The target is a bacterial NUDIX hydrolase with this sequence: MKPIRNSAKAVIVQNGRLLVIRLEDQYGTAYVFPGGGQEKGEELKDAVARECLEEIGQAVTVGDLLHIREYIGKNHEFAEWDADIHQVEFYFECSLKDVNATVFEGTNPDDNQVAVEWIALEELASVRLYPQTIGELLMKREPKRIYLGDMN

The starting design is a 63-residue minibinder: GKLTAAEYFAKLKAIHEDPGPDAEAELRRIVREADGDKELSNVYNIARYNLIKLYPEAKELFR

Predicted structure:
């Protein structure tokens, strides 16, 4: 049984587009927010900044907490692999320090990462963004719901 | 009747790996059956994505 883990995620919106990581999974192409697990001794804001360097190769200014969601893996479509996973995920508003950045090569990207790319907010309904609800809130410009519960 | 979420995910995985000649009809059925069901929201999302990817004209069904 794995312990519950904290994870910090970056919500980076620039010029009406969301910066996301493209993955391939058993259902096709999917997108996730940059970010990853908090380390011991590390504040969540530091974790999201570190993960942005690792995954997208860019420094960010970390702003306010936007959302908290849980991921209880046994309840969702990846339960074959994730049944023993429980994460509490903290989504922070972030801005690229280099607003003109066009190269997104992380220092230590995850093995299943295919690309880092911008997706127009109005196109989020046409893609598989995890978690789905945060994409919906971004499209509606309703970032005020803080605690969202278990979702994917 | 409706399938379980696990049964829908198995169908969606199979369609992604090797879409058959009935893939459009299967995806449209899954979209229809999962629509509006909170327990099947990711079933709906996967089915919609794959339907539009394989059959772009289907985008008109969604806004």

The binder meets the target with two helices. Helix 1 lies against a target loop carrying Q26, Y27 and G28, and reaches target E77 on another loop. Helix 3 touches both loops, along with target T29, A125, R128, Q132 and N152. All structures and binding outcomes here come from computation, not from experiment. Mutations are always in the binder, and each round is compared with the running best, initially the starting design.

## Round 1: A6K

A6K places a long, positive side chain on helix 1, where alanine has no lasting contact with the target. In the prediction, it appears to have no effect on binding. The variant cannot be placed reliably on the target, but the result suggests that this position matters little. The starting design stays.

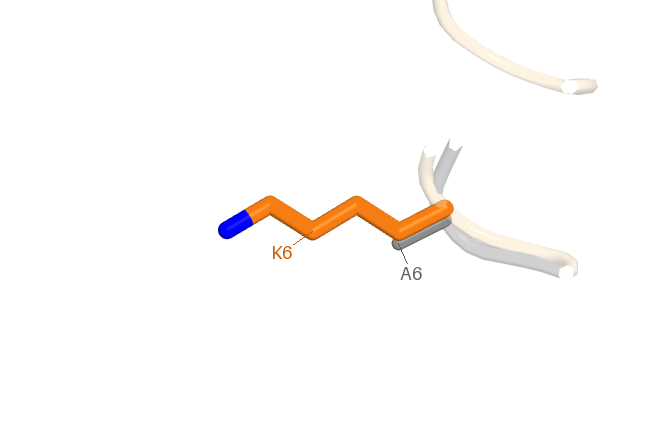
A6K is shown with the old side chain gray and the new one orange; target residues, blue in close-ups, are too distant to appear here. Throughout, dashed lines are the polar contacts of just the one model drawn; only those that persist from model to model count as bonds in the text.

## Round 2: N42E, Y49H, N50D

All three mutations fall on helix 3. Binder N42 hydrogen-bonds to target E77 and the backbone of target N152. Binder Y49 bonds to target T29 and rests on target R128, while binder N50 bonds to the backbone of target Y27. In this variant, predicted recognition of the target is poorer than in the running best. No dependable structure emerges, though adding negative charge beside target E77 is one plausible cost.

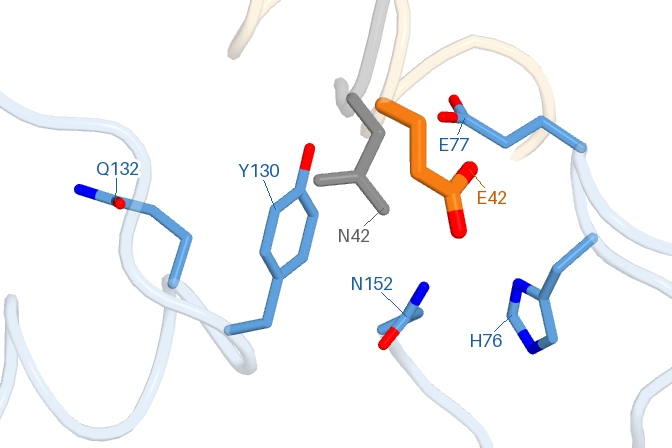
N42E is shown with target H76, E77, Y130, Q132 and N152.

## Round 3: S41N, N42Y, Y49L

On helix 3, S41 only grazes target Q132, while binder N42 and Y49 hydrogen-bond to target E77 and T29, respectively. If S41N, N42Y and Y49L are introduced, the computed verdict for binding is impairment. The new contacts are uncertain. Leucine lacks tyrosine's ring and hydroxyl, and a ring at position 42 may be too bulky, but these effects cannot be separated.

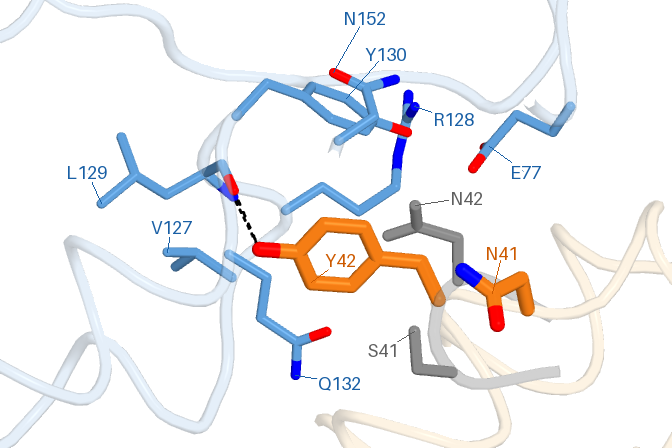
N42Y and S41N are shown with target residues including E77, Y130, Q132 and N152.

## Round 4: H16K

H16K replaces a helix 1 histidine that lies against target Q26, Y27 and G28. Here the call is that predicted binding is down, so the starting design stays. Where the lysine settles is unclear. A compact, flat ring probably fits this loop better than a flexible, charged chain does.

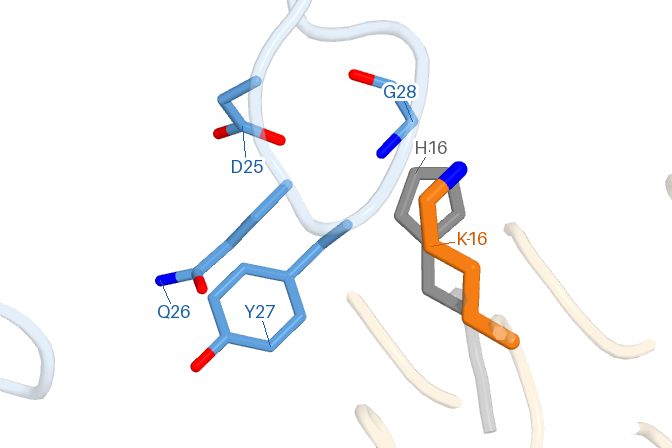
H16K is shown with target D25, Q26, Y27 and G28.

## Round 5: A6K, E39A, N50Q

Neither A6 on helix 1 nor E39 in a binder loop keeps a contact with the target, while binder N50 bonds to the backbone of target Y27. Together, A6K, E39A and N50Q appear to improve modelled binding, and the variant becomes the running best.

Binder Q50 keeps the backbone bond, and binder A39 brushes target E77. Elsewhere, binder Y49 now meets target G28, binder I52 meets target S126, and binder K59 forms a salt bridge with target E123. Removing an acid near target E77 may ease repulsion, and the longer amide may let helix 3 settle differently. A6K alone is neutral, which points toward the other two without distinguishing them.

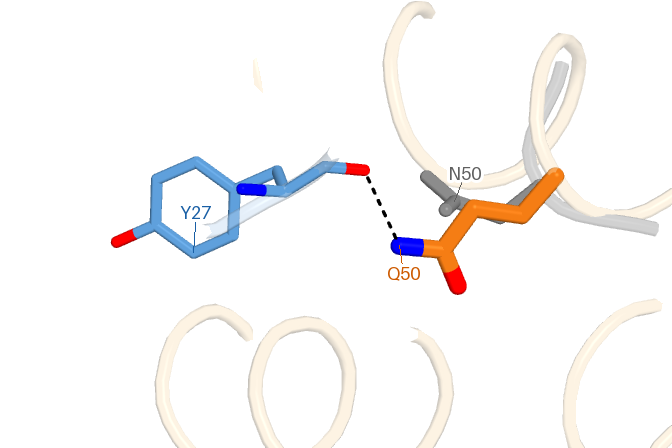
N50Q is shown with target Y27.

## Round 6: A5Y, K13R, V43L

On helix 1, A5 touches target E77, and binder K13 lies along target Q26 and Y27. On helix 3, V43 bonds through its backbone to target E77. In the A5Y, K13R, V43L variant, predicted recognition is far poorer than in the running best. No trustworthy complex results. All three side chains grow, so crowding against the target loops is a reasonable guess.

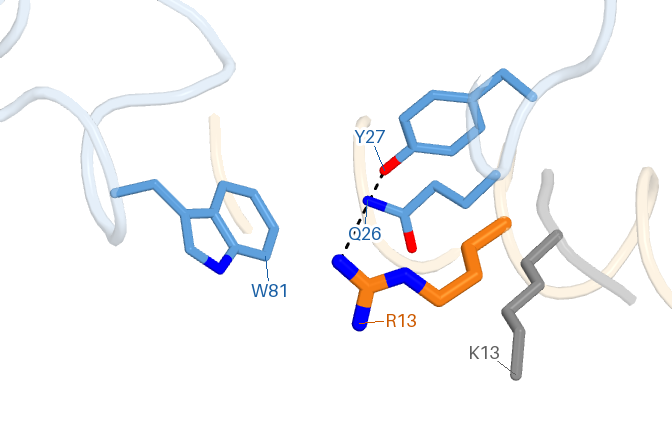
K13R is shown with target Q26, Y27 and W81.

## Round 7: H16L, I46M, F62Q

Binder H16 covers the target's Y27 loop, I46 on helix 3 sits against target Y27 and R128, and F62 on helix 4 has no regular target partner. With H16L, I46M and F62Q, the predicted verdict is severe impairment. The binder's placement is unresolved. Losing the histidine ring or isoleucine's branched shape could spoil the fit, and F62Q might disturb the binder's own fold.

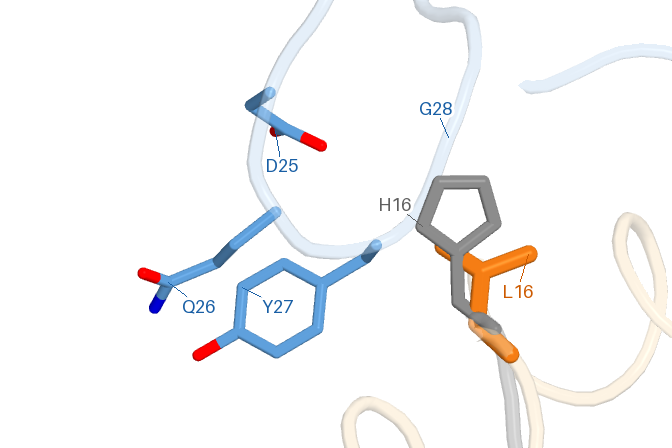
H16L is overlaid on the earlier design's pose, with target D25, Q26, Y27 and G28.

## Round 8: K13Y, L40A, N45I

Binder K13 rests on target Q26 and Y27. The binder's loop residue L40 skims target E77, and N45 on helix 3 lightly touches target R128 and Q132. The computed call for K13Y, L40A and N45I is that binding is down.

Binder Y13 and A40 keep the same partners, and binder I45 presses against target R128, Y130 and Q132. Binder K38 and Y44 gain contacts with target H76 and Q132, respectively. However, binder H16 loses target Q26 and G28, and binder Y49 also loses that glycine. The hold on this loop may be worth more than the added contacts.

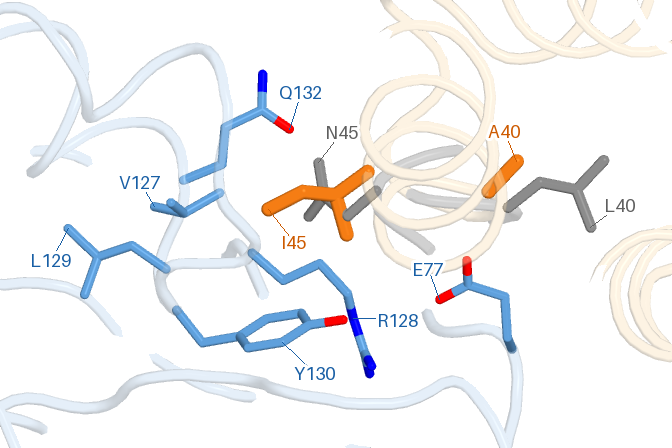
N45I and L40A are shown with target residues including E77, R128, Y130 and Q132.

## Round 9: H16T, A39H, N42H

Binder H16 lies on the target's Y27 loop, and binder A39 just reaches target E77. In the running best, N42 makes a backbone hydrogen bond to target E77 and both touches and bonds to target Y130. H16T, A39H and N42H appear to impair predicted binding. With no reliable structure to inspect, the cause is open: threonine may cover too little of the loop, or histidine may fit position 42 poorly.

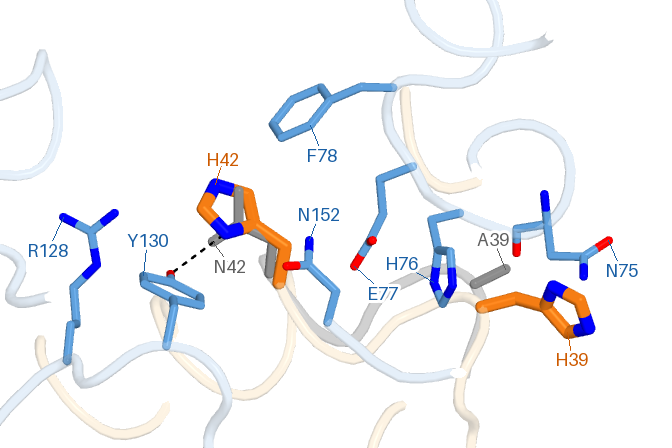
N42H and A39H are shown with target residues including E77, F78, Y130 and N152.

## Round 10: A39K, N42L, I46F

These mutations replace binder A39 near target E77, binder N42 against target Y130, and binder I46 against target Y27 and R128. Modelled recognition is far poorer than in the running best, and the bound arrangement is uncertain. Leucine cannot make asparagine's side-chain hydrogen bonds, and phenylalanine may overfill the space at position 46. Either could contribute.

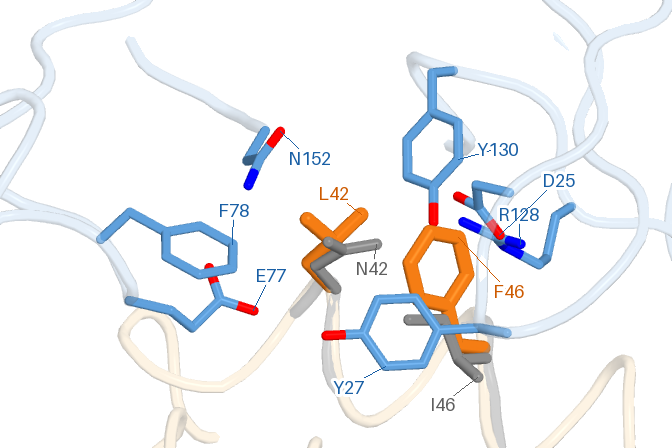
N42L and I46F are overlaid on the earlier design's pose, with target residues including Y27, E77, R128 and Y130.

## Round 11: L12F

On helix 1, L12 leans on target Y27. If L12F is introduced, the predicted verdict for binding is improvement, and the mutation joins the running best. Phenylalanine touches the same tyrosine and adds no new partner. Its broad aromatic surface probably covers that ring more fully than leucine does.

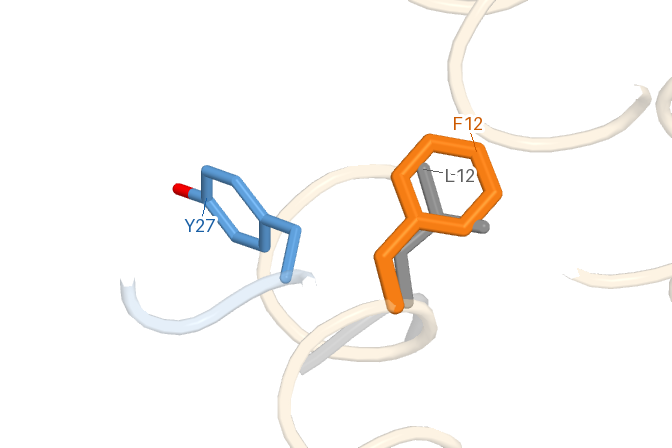
L12F is shown with target Y27.

## Round 12: L40H, V43R, K59R

Binder L40 grazes target E77, the backbone of binder V43 bonds to that glutamate, and K59 on helix 4 pairs with target E123. Here is the call for L40H, V43R and K59R: expected binding is sharply down. The contacts cannot be assigned. Arginine near an acid sounds attractive, but at position 43 its bulk may displace the backbone that holds target E77. The other mutations could also be responsible.

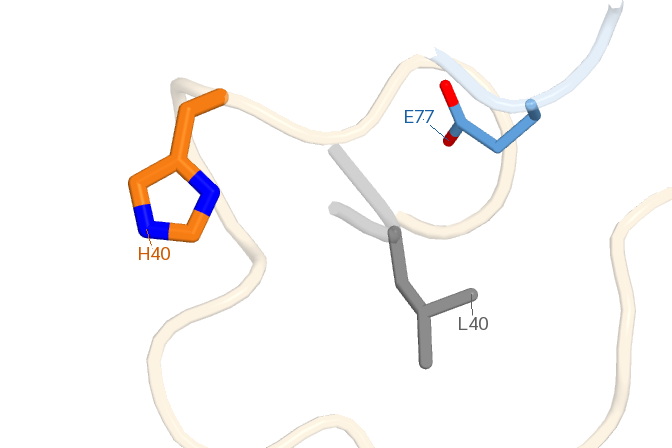
L40H is overlaid on the earlier design's pose, with target E77.

## Round 13: N45E

N45E puts an acid on helix 3, where asparagine rests against target Q132. In the prediction, it appears to impair binding greatly. No convincing complex forms, but target E136 lies near this position, so repulsion between glutamates is a plausible reason.

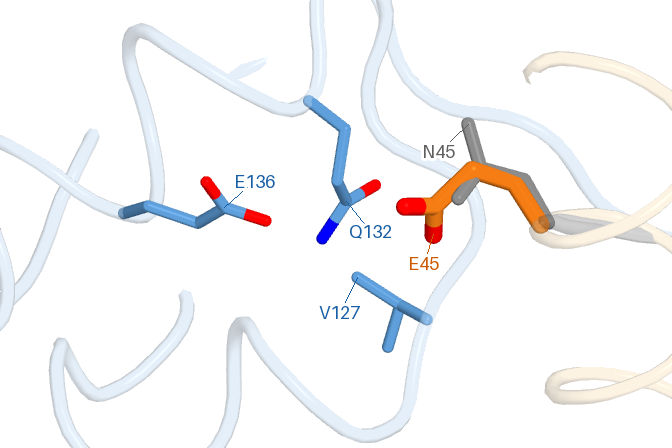
N45E is overlaid on the earlier design's pose, with target V127, Q132 and E136.

## Round 14: I46K

Binder I46 offers a nonpolar surface to target Y27 and R128. In the I46K variant, computed recognition is far poorer than in the running best. The new geometry is unknown, but lysine would give up branched packing and bring positive charge beside an arginine. The losses in variants carrying methionine or phenylalanine here are consistent with shape mattering too.

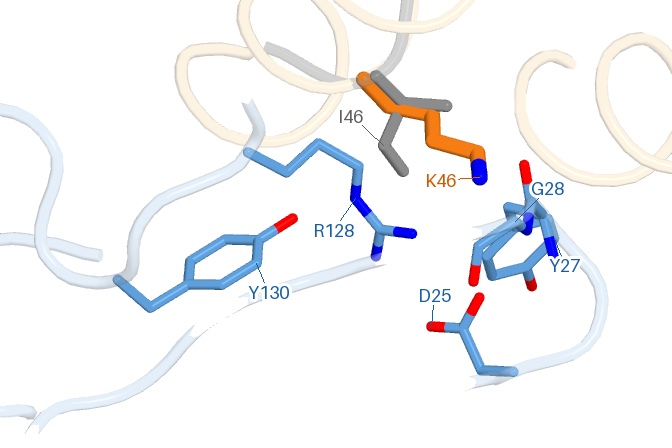
I46K is overlaid on the earlier design's pose, with target D25, Y27, G28, R128 and Y130.

## Round 15: F9L

On helix 1, F9 contacts target Y27, E77 and F78, spanning two loops. With F9L, the modelled verdict for binding is improvement, and this variant becomes the running best. Leucine keeps the same partners, so the contacts alone do not explain the gain. A smaller hydrophobic side chain may fit between the loops more comfortably.

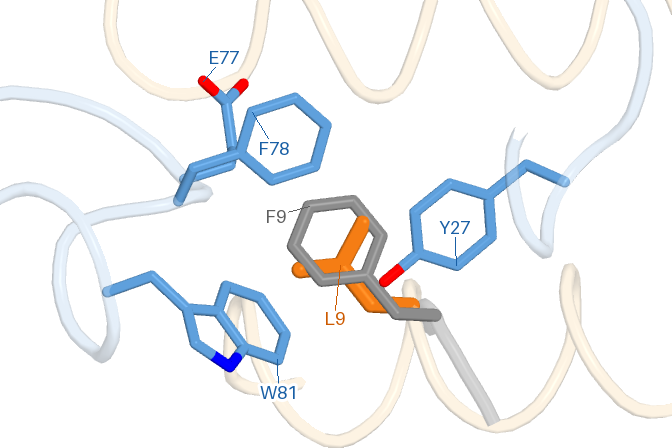
F9L is shown with target Y27, E77, F78 and W81.

## Round 16: L9H, L40Y, I52V

Binder L9 nestles among target Y27, E77 and F78, binder L40 skims target E77, and I52 on helix 3 meets target S126. The call for L9H, L40Y and I52V is that predicted binding is down.

Binder H9 gains a hydrogen bond to target Y27 but leaves target E77, while binder Y40 and V52 keep the earlier contacts. Binder S41 loses its backbone bond to target E77, binder V43 loses its packing there, and binder N42 parts from target N152. The new bond probably cannot repay a looser hold around the glutamate.

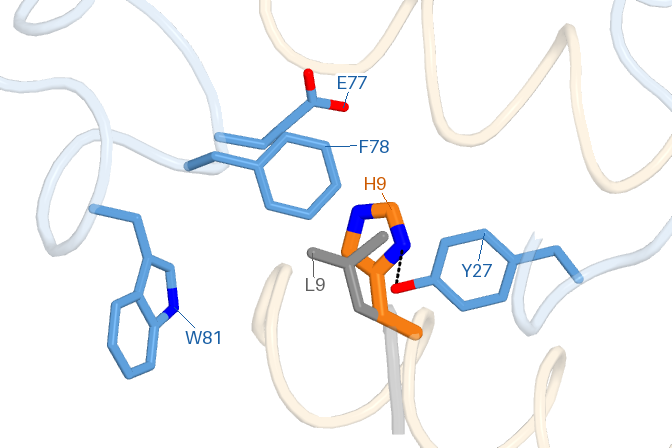
L9H is shown with target Y27, E77, F78 and W81.

## Round 17: K6H

On helix 1, K6 makes only glancing contact with target E80. K6H appears to have no effect on computed binding, so lysine stays. Histidine touches the same residue just as lightly, as would be expected of a tolerant position at the rim.

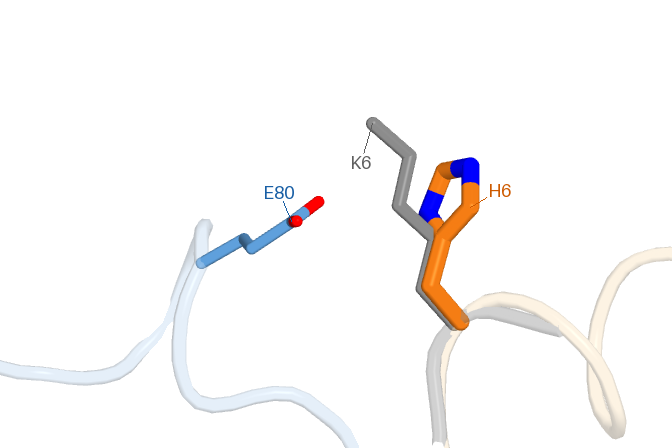
K6H is shown with target E80.

## Round 18: Q50I

On helix 3, Q50 hydrogen-bonds to the backbone of target Y27. In the Q50I variant, predicted recognition is far poorer than in the running best. Isoleucine holds no lasting target contact, binder K13 loses target Q26 and Y27, and binder H16 loses target Q26. Binder N45 gains contacts with target L129 and Y130, evidently without compensating. The amide's bond likely holds the target loop where helix 1 can reach it.

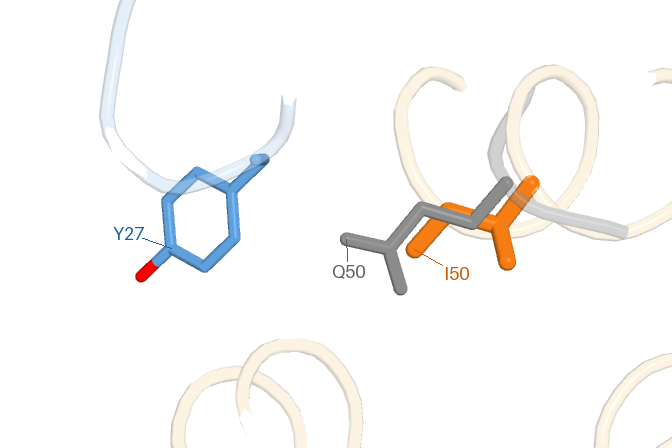
Q50I is shown with target Y27.

## The overall design

The best design is the round 15 variant, which carries A6K, F9L, L12F, E39A and N50Q. It is predicted to bind far better than the start, and its interface is modelled with confidence.

Its sequence is: GKLTAKEYLAKFKAIHEDPGPDAEAELRRIVREADGDKALSNVYNIARYQLIKLYPEAKELFR

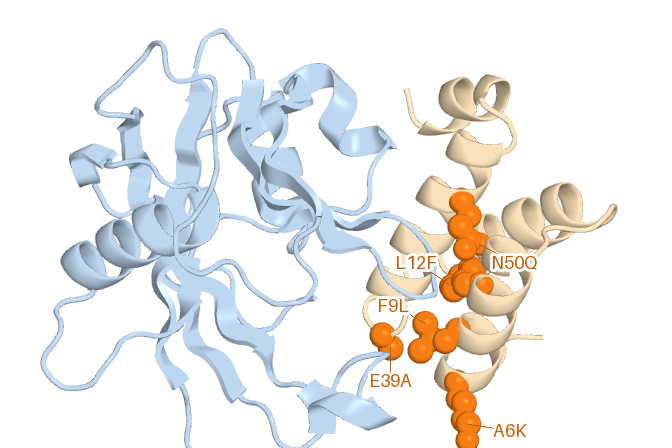
The whole final complex is shown with the target pale blue, the binder pale orange, and side chains that differ from the start as orange spheres.

The predictions favor a binder that surrounds target Y27 with well-fitted side chains: leucine at position 9, phenylalanine at 12, histidine at 16 and isoleucine at 46. Size must be judged locally, since a ring is preferred at 12 and leucine at 9. Position 50 calls for an amide that can bond to the target loop's backbone.

Around target E77, the favored arrangement keeps the backbone bonds from binder positions 41 to 43, with asparagine at 42 also bonding to target Y130. Binder K13 and Y49 add contacts around the target's Y27 loop, while binder R48, I52 and K59 reach target A125, S126 and E123, respectively. These preferences are less certain, because none is tested alone.

The predictions argue against lysine at 16 or 46, glutamate at 45, and a nonpolar replacement such as isoleucine at 50. More tentatively, they discourage added bulk at 42 and 43. Position 6 tolerates change, but extra contacts elsewhere are not expected to make up for loosening the hold on the target's Y27 loop.